An exposed strand edge beside an arginine-rich helix poses a mixed chemical problem. The strand offers backbone groups in need of hydrogen-bond partners, while the helix presents positive charges on long, partly nonpolar side chains. Such was the site on this target, the energy transducer TonB from Xanthomonadales, and the starting design was a 93-residue minibinder. All structures and binding changes described here were computed predictions, not experimental observations.

Target sequence: MPDNPPPEPPPEVADVITDNPEGIAIAPPAPPAPDRGDGPREVAPSVDMSMMRARPPRYPPAMLRRGVQGEVMLRILVSADGRPEKIEVEKSSGHREFDRSAMQAARNWRFNAGVRDGASFAGWALVPVRFTLAD

Starting binder sequence: NEYYDEENVVLEIPIKHPNGTETVFELQRDGDGFLFFIFDFNKKGEAVFSVMFTDFEDFKKYAKKKAGKKSIFKYTPEQAEEVIKRFEKAMKQ

The predicted pose of the binder on its target:
């Protein structure tokens, strides 16, 4: 039985940026597609980091006032044309406020569709979102 | 500073389950359209799962599929149908 390719490693946690200067979070870069030598025959769906940074999740005001931090792992079904078709929380922060904020932001992000043998395909991308308070 | 939180909530339907867990369905206005949320809470009141849809048909299909089965949500098919009808009414005014 041939070796299955390993699952893609978890992407780095994305930080949330707020309008409040004390609650700044920045999304980390998405991991690169696997390299198979002469170039990828299949490229997994991914988030466009420039758009994610331009439209970060908002820090929920109640959580900011309480000094609460959190982390959400989103699971996003990216269509063949690069649109988010379904946004799920793969791993909840424990707080609806963070989960909601992350999901709301993600609908405004751009995604690179998966590509297999030169053709786009719909697939899942994992996007970590971290809400951290700055200094 | 604009937030996408509670200021845009059109309808929120909490369903408390006999075992102490809770599912909350939430309809938000988003420009000329709507966002559809499902939140699930454990007995301690902590969120354990959430999902958002931008398409009402996708939301309906998901909510019906997850009702009353081995899913993580504890709401019944009858509750799902009631939520769907209430969302549809609220969307049409």
């Amino acid at each position: 039985m041939p070796d299955n390719p390993p699952p893609e490693p978890p992407p780095e946690v994305a930080d949330v940026i707020t309008d409040n200067p004390e609650g700044i979070a920045i999304a980390p870069p998405a991991p690169p597609a696997p390299d198979r030598g002469d170039g990828p025959r299949e490229v997994a769906p991914s988030v466009d980091m420039s758009m994610m940074r331009a439209r970060p999740p908002r820090y929920p005001p109640a959580m900011l006032r309480r000094g609460v931090q959190g982390e959400v792992m989103l699971r996003i079904l990216v269509s063949a044309d690069g649109r988010p078709e379904k946004i799920e929380v793969e791993k909840s922060s424990g707080h609806r406020e963070f989960d909601r904020s992350a999901m709301q932001a993600a609908r405004n992000w751009r995604f690179n569709a998966g590509v297999r043998d030169g053709a786009s395909f719909a697939g899942w991308a994992l996007v970590p979102v971290r809400f951290t308070l700055a200094d | 500073n604009e937030y996408y939180d509670e200021e845009n909530v059109v309808l929120e339907i909490p369903i408390k389950h006999p075992n102490g867990t809770e599912t909350v369905f939430e309809l938000q206005r988003d420009g000329d359209g709507f966002l559809f949320f499902i939140f699930d809470f454990n007995k301690k009141g902590e969120a354990v799962f959430s999902v958002m849809f931008t398409d009402f048909e996708d939301f309906k299909k998901y909510a019906k599929k997850k009702a009353g089965k081995k899913s993580i949500f504890k709401y019944t098919p009858e509750q799902a149908e009631e939520v769907i009808k209430r969302f549809e009414k609220a969307m049409k005014q």

In the starting model, the binder's fourth strand paired with the target backbone at Ile87 and Val89. The binder loop carrying Ala47 met the target loop around Gly94, and phenylalanines and acidic residues on the binder's sheet faced the helix bearing target Arg96, Arg100, Met103 and Arg107. Each variant was made from the best binder so far, called the incumbent, and compared with it.

The p.Ala47Gln variant was set against the starting design, and its predicted binding was inferior. Binder Ala47 had made backbone-mediated hydrogen bonds with target Ser92 and Gly94 while nestling against Gly94, His95 and Arg96. With glutamine, the complex could not be modelled reliably, possibly because the longer side chain did not fit so close an approach.

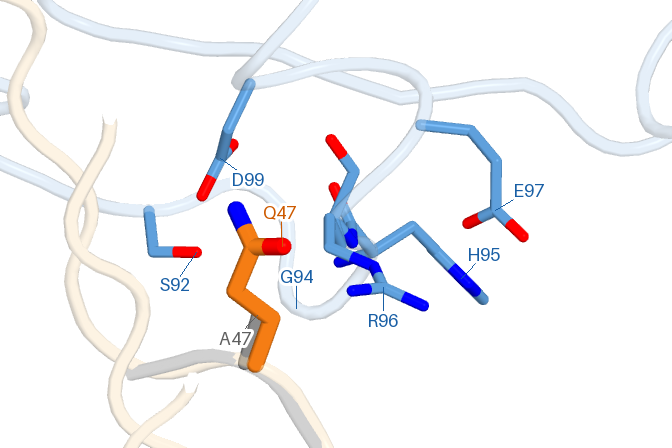
The p.Ala47Gln variant laid onto the earlier pose, with the old side chain in gray, the new one in orange and target residues, including Ser92, Gly94 and Arg96, in blue. In every panel, a dashed line is a polar contact in that particular model; the text goes by what most predictions agree on, which may be fewer bonds.

When p.Ala47Tyr was introduced instead, predicted binding weakened. No dependable binding arrangement replaced the alanine's contacts with the target loop. An aromatic ring probably needed more room than was available there, and Ala47 stayed.

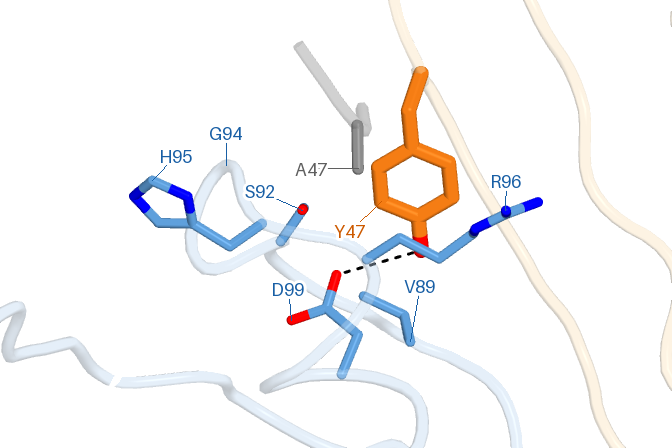
The p.Ala47Tyr change beside target Ser92, Gly94, His95 and Arg96.

The computed effect of p.Ser50Ala on binding was strongly positive. On the binder's fourth strand, Ser50 had paired with the backbone of target Val89, touched Val89, Asp99 and Met103, and hydrogen-bonded to Asp99. Alanine gave up the Asp99 contacts but kept the rest. A methyl group apparently suited the space between valine and methionine better than a hydroxyl, whose hydrogen bond may not have repaid the cost of leaving water. This variant became the incumbent.

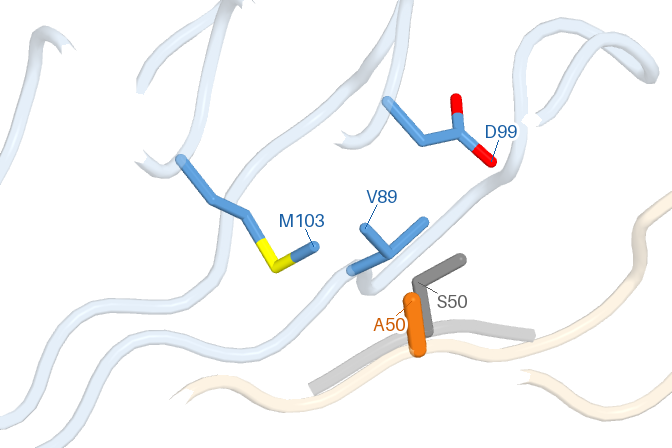
The p.Ser50Ala change among target Val89, Asp99 and Met103.

The change p.Phe41Met left the binder's modelled hold on the target looser. Both side chains lay against target Arg96, and the variant even gained contacts from binder Val24 to target Arg96 and from binder Phe49 to target Glu88. A flat aromatic face may have supported the arginine better than a flexible thioether did. Phe41 was retained.

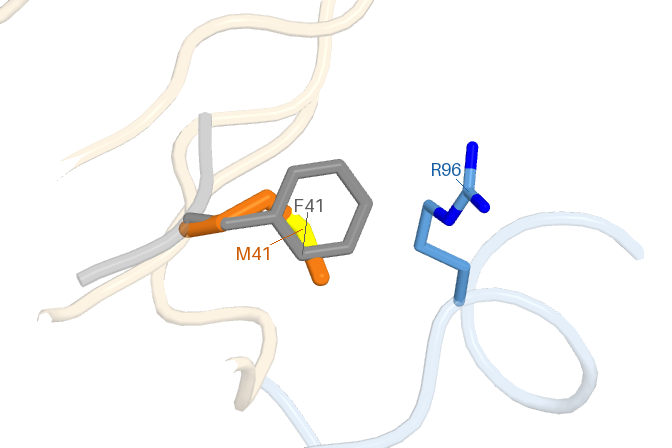
The p.Phe41Met change next to target Arg96.

Judged against the incumbent, p.Phe49Tyr conferred improved predicted binding. Binder Phe49, on the fourth strand, had only grazed target Val89 and Ser92. Tyrosine rested against Glu88 and Val89 and hydrogen-bonded to Glu88, suggesting that the hydroxyl anchored a previously underused ring. The change was carried forward alongside Ala50.

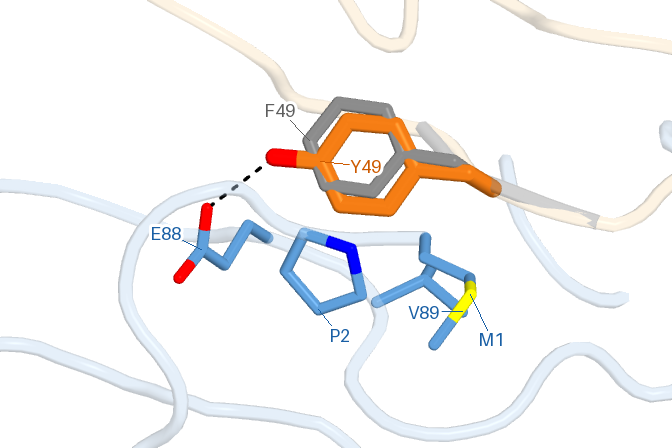
The p.Phe49Tyr change with target Glu88 and Val89.

In the model, p.Phe36Lys weakened binding. Neither residue at this third-strand position made a lasting contact with the target, so the interface did not explain the loss. An effect on the binder's own fold was possible, and the incumbent stood.

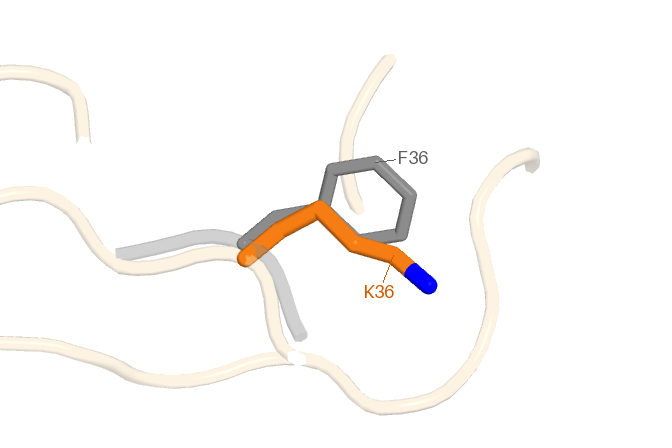
The p.Phe36Lys change, with no target residue near enough to be drawn.

Set against the incumbent, the p.Ala47Leu variant was far inferior in predicted binding. Where alanine had fitted closely against target Gly94, His95 and Arg96, leucine left the binder without a reliable placement. Its bulk plausibly held the two loops too far apart for their backbones to hydrogen-bond.

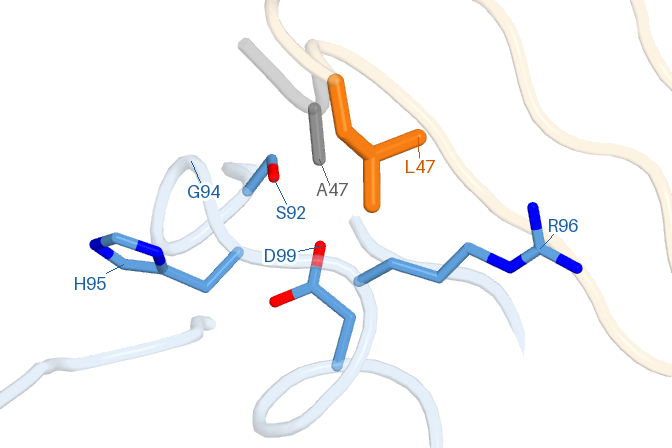
The p.Ala47Leu change near target Gly94, His95 and Arg96.

When p.Ala47Ile was introduced, computed binding weakened sharply. The complex was again uncertain, so the alanine's bonds to target Ser92 and Gly94 could not be traced in the variant. Isoleucine branches right beside the backbone, which made crowding a reasonable inference. The incumbent kept Ala47.

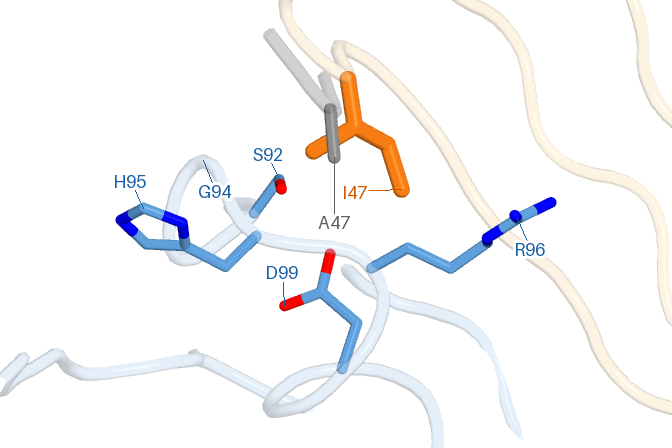
The p.Ala47Ile change near target Ser92, Gly94 and His95.

The joint effect of p.Leu35Ala, p.Phe53Trp and p.Lys66Met on predicted binding was strongly negative. Binder Leu35 had leaned on target Arg107, whereas binder Phe53 and Lys66 had no persistent target partners. The variant gave no trustworthy complex and was dropped. Trimming the leucine could have removed support for the arginine, but the other changes could equally have disturbed the binder's fold.

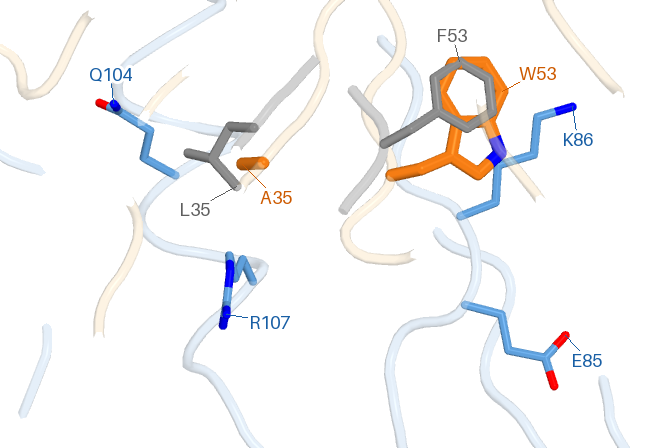
The p.Leu35Ala and p.Phe53Trp changes with target Glu85, Lys86, Gln104 and Arg107.

Together, p.Tyr4His, p.Phe39Ile and p.Phe41Val left the modelled hold much looser. Binder Phe39 had lain against target Arg96 and Arg100, and binder Phe41 against Arg96, while binder Tyr4 had merely brushed target Pro61. The variant could not be placed with confidence. Loss of aromatic faces beneath the arginines was a likely cause, consistent with the methionine result at position 41, although no change was isolated here.

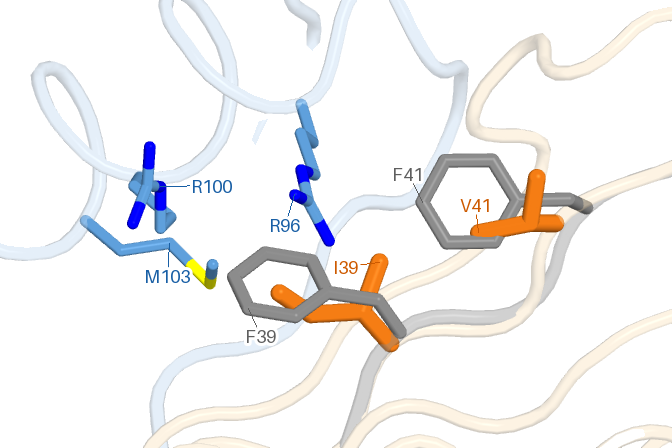
The p.Phe39Ile and p.Phe41Val changes facing target Arg96, Arg100 and Met103.

Judged against the incumbent, the combination of p.Gln28Asn, p.Phe36Lys and p.Ala47Ser conferred improved predicted binding. Binder Ser47 preserved the backbone-mediated bonds to target Ser92 and Gly94 and added hydrogen bonds to Ser92 and Asp99, though it no longer pressed on Arg96. Binder Asn28 lost the glutamine's hydrogen bond to target Gln104, binder Met52 gained contact with that same residue, and Lys36 still had no stable target partner.

The serine offered the most direct explanation, being small enough for the loop yet able to reach polar partners, and p.Phe36Lys alone had been unfavorable. Even so, the credit could not be assigned to one change. All three passed into the new incumbent.

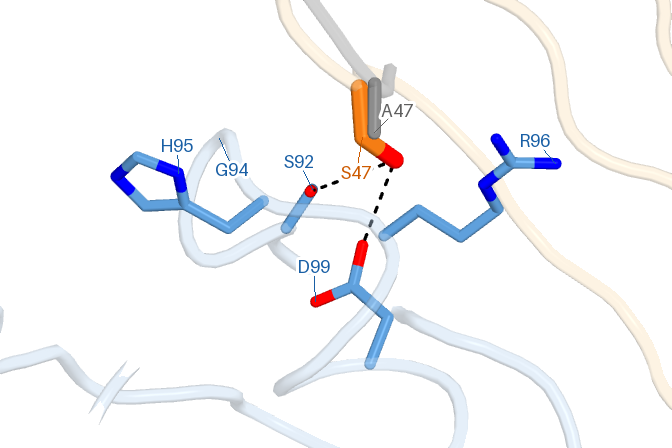
The p.Ala47Ser change with target Ser92, Gly94, His95 and Asp99.

The set p.Ser47Tyr, p.Ala50Ser and p.Lys65Tyr greatly weakened computed binding. It removed the serine that had bonded to target Ser92 and Asp99 and returned a hydroxyl to the position between target Val89 and Met103. Binder Lys65, in the helix, had made no regular target contact. No credible complex emerged, in keeping with the earlier evidence against tyrosine at 47 and serine at 50.

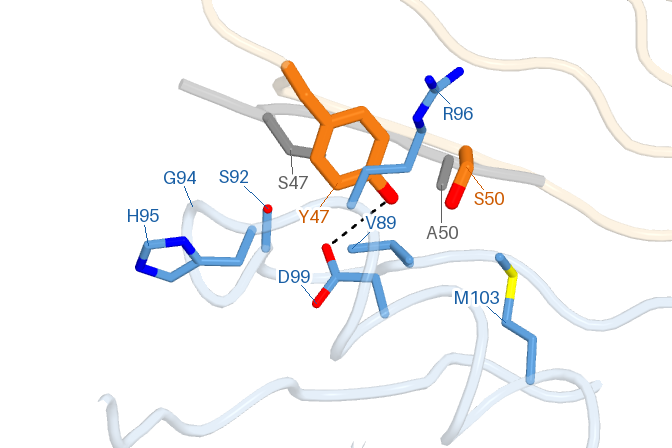
The p.Ser47Tyr and p.Ala50Ser changes with target Val89, Ser92, Gly94, Asp99 and Met103.

The p.Asp5Tyr variant was set against the incumbent, and its predicted binding was about the same. Binder Asp5 had formed a salt bridge with target Arg100 in the starting design but by now had no lasting partner. Tyrosine reached target Arg58, Pro60 and Ser101. These added contacts brought no evident benefit, and the change was not kept.

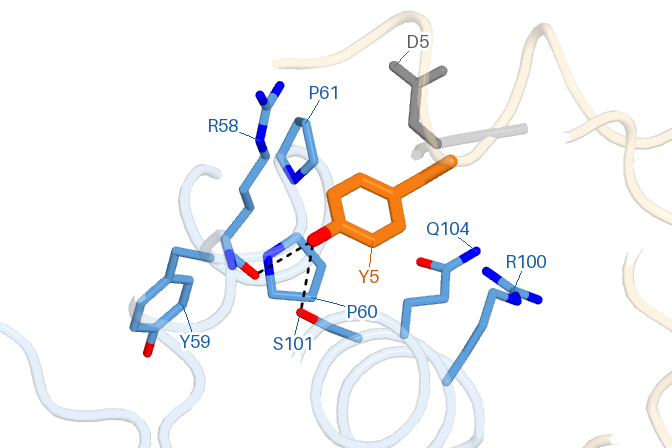
The p.Asp5Tyr change near target Arg58, Pro60 and Ser101, with the old binder laid onto the new pose.

When p.Glu2Gln, p.Glu26Ile and p.Val51Tyr were introduced together, predicted binding fell steeply. Binder Glu26 had formed salt bridges with target Arg96 and Arg100, binder Val51 had rested on target Glu88, and binder Glu2 had lacked a consistent contact. The variant's placement was unreliable. Lost charge pairing or a bulky ring on the pairing strand could each have been responsible.

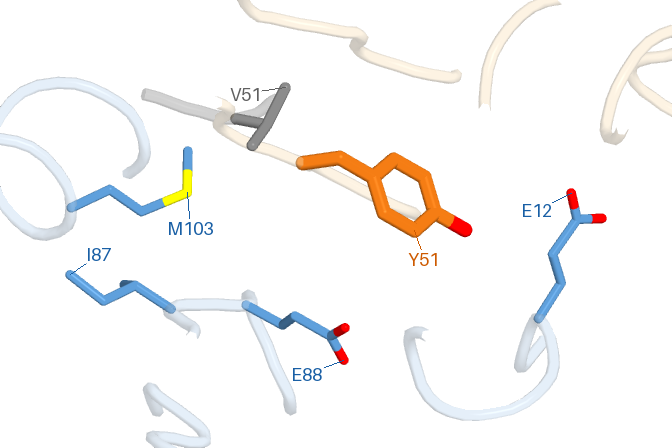
The p.Val51Tyr change near target Ile87, Glu88 and Met103.

The combined effect of p.Phe41Gln, p.Ser47Thr and p.Thr54Gln on computed binding was strongly negative. Binder Thr47 kept the backbone-mediated bonds but traded the serine's hydrogen bonds to target Ser92 and Asp99 for one to the Arg96 backbone. Binder Gln41 hydrogen-bonded to target Arg96, which binder Val24 now also touched, and binder Gln54 hydrogen-bonded to target Arg107, where threonine had packed. The new bonds apparently did not make up for the lost ring and serine interactions, though the changes could not be separated.

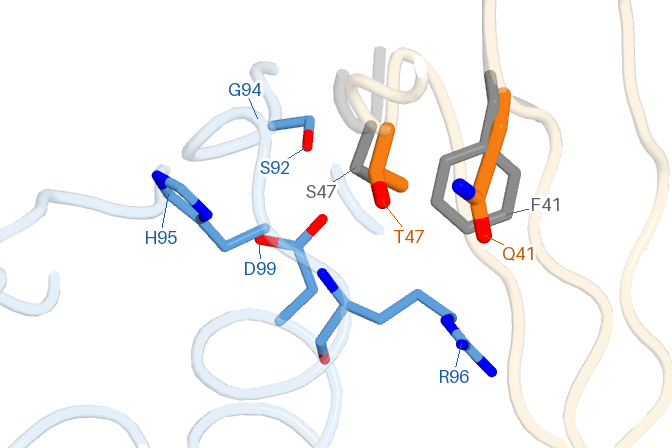
The p.Ser47Thr and p.Phe41Gln changes with target Ser92, Gly94, Arg96 and Asp99.

The change p.Tyr4Asp left the modelled hold roughly as it was. Binder Tyr4, which in this incumbent lay against target Gln104, gave way to an aspartate that formed a salt bridge with target Arg65, and the binder shifted on the target. One interaction may simply have offset the other. The incumbent was retained.

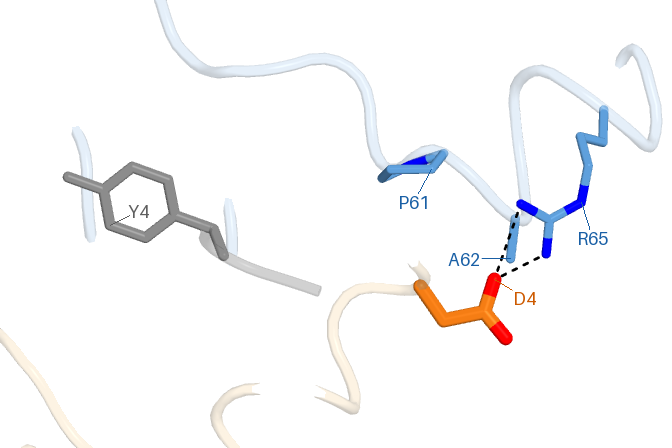
The p.Tyr4Asp change near target Pro61, Ala62 and Arg65, with the old binder laid onto the new pose.

Judged against the incumbent, p.Asn1Asp, p.Glu46Asp and p.Ala50Ser conferred greatly diminished predicted binding. Binder position 1 still lacked a regular partner, and position 46 still only skimmed target Gly94. Binder Ser50 kept the backbone pairing with target Val89 but lost the alanine's packing on Val89 and Met103. That loss was the likeliest cause, given the earlier comparison at position 50 alone.

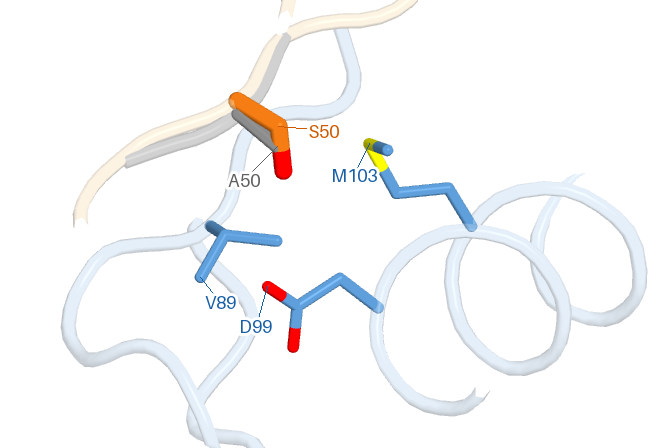
The p.Ala50Ser change among target Val89, Asp99 and Met103.

The set p.Glu26Met, p.Thr54Leu and p.Lys61His greatly weakened modelled binding. Binder Met26 lay against target Arg100 in place of the salt bridges to Arg96 and Arg100, and the binder moved on the target. Binder Leu54 touched target Arg107 as threonine had, and position 61 remained without a lasting contact. Both variants lacking Glu26 had fared badly, suggesting a need for its charge, although neither isolated it.

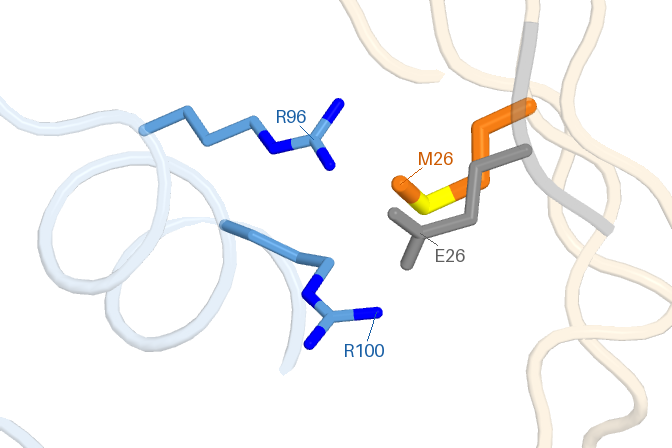
The p.Glu26Met change beside target Arg96 and Arg100.

The best design overall carried p.Gln28Asn, p.Phe36Lys, p.Ala47Ser, p.Phe49Tyr and p.Ala50 in place of Ser50. Its predicted binding was far better than that of the starting design, and its interface was modelled with confidence.

Final binder sequence: NEYYDEENVVLEIPIKHPNGTETVFELNRDGDGFLKFIFDFNKKGESVYAVMFTDFEDFKKYAKKKAGKKSIFKYTPEQAEEVIKRFEKAMKQ

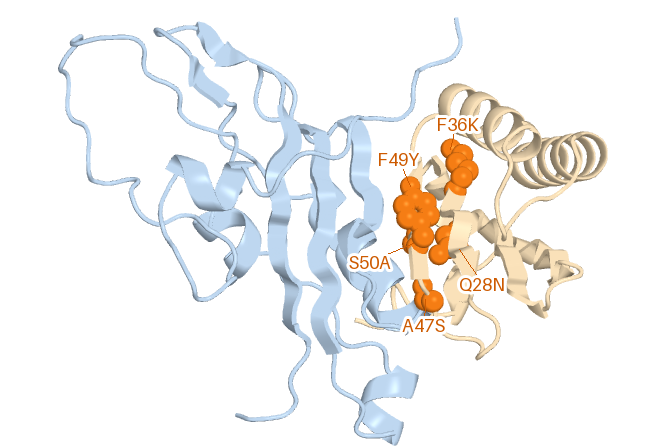
The whole final complex, with the target in pale blue, the binder in pale orange and the side chains that differ from the start as orange spheres.

The predictions favored a binder strand paired with target Ile87 and Val89 through binder positions 52 and 50. Along it, they preferred a small nonpolar alanine at 50, between target Val89 and Met103, and a tyrosine at 49 to hydrogen-bond with target Glu88. Binder position 47 called for a very small residue, alanine or serine, while glutamine, tyrosine, leucine and isoleucine were all disfavored.

Against the target's arginines, the favored design kept aromatic faces at binder positions 37, 39 and 41, leucine at 35 and acidic side chains at 12, 26 and 30, though only Phe41 was tested alone. New contacts from binder positions 4 and 5 brought no predicted gain. The models argued against bulk at 47, a hydroxyl at 50, and removing the rings or negative charge that met target Arg96 and Arg100.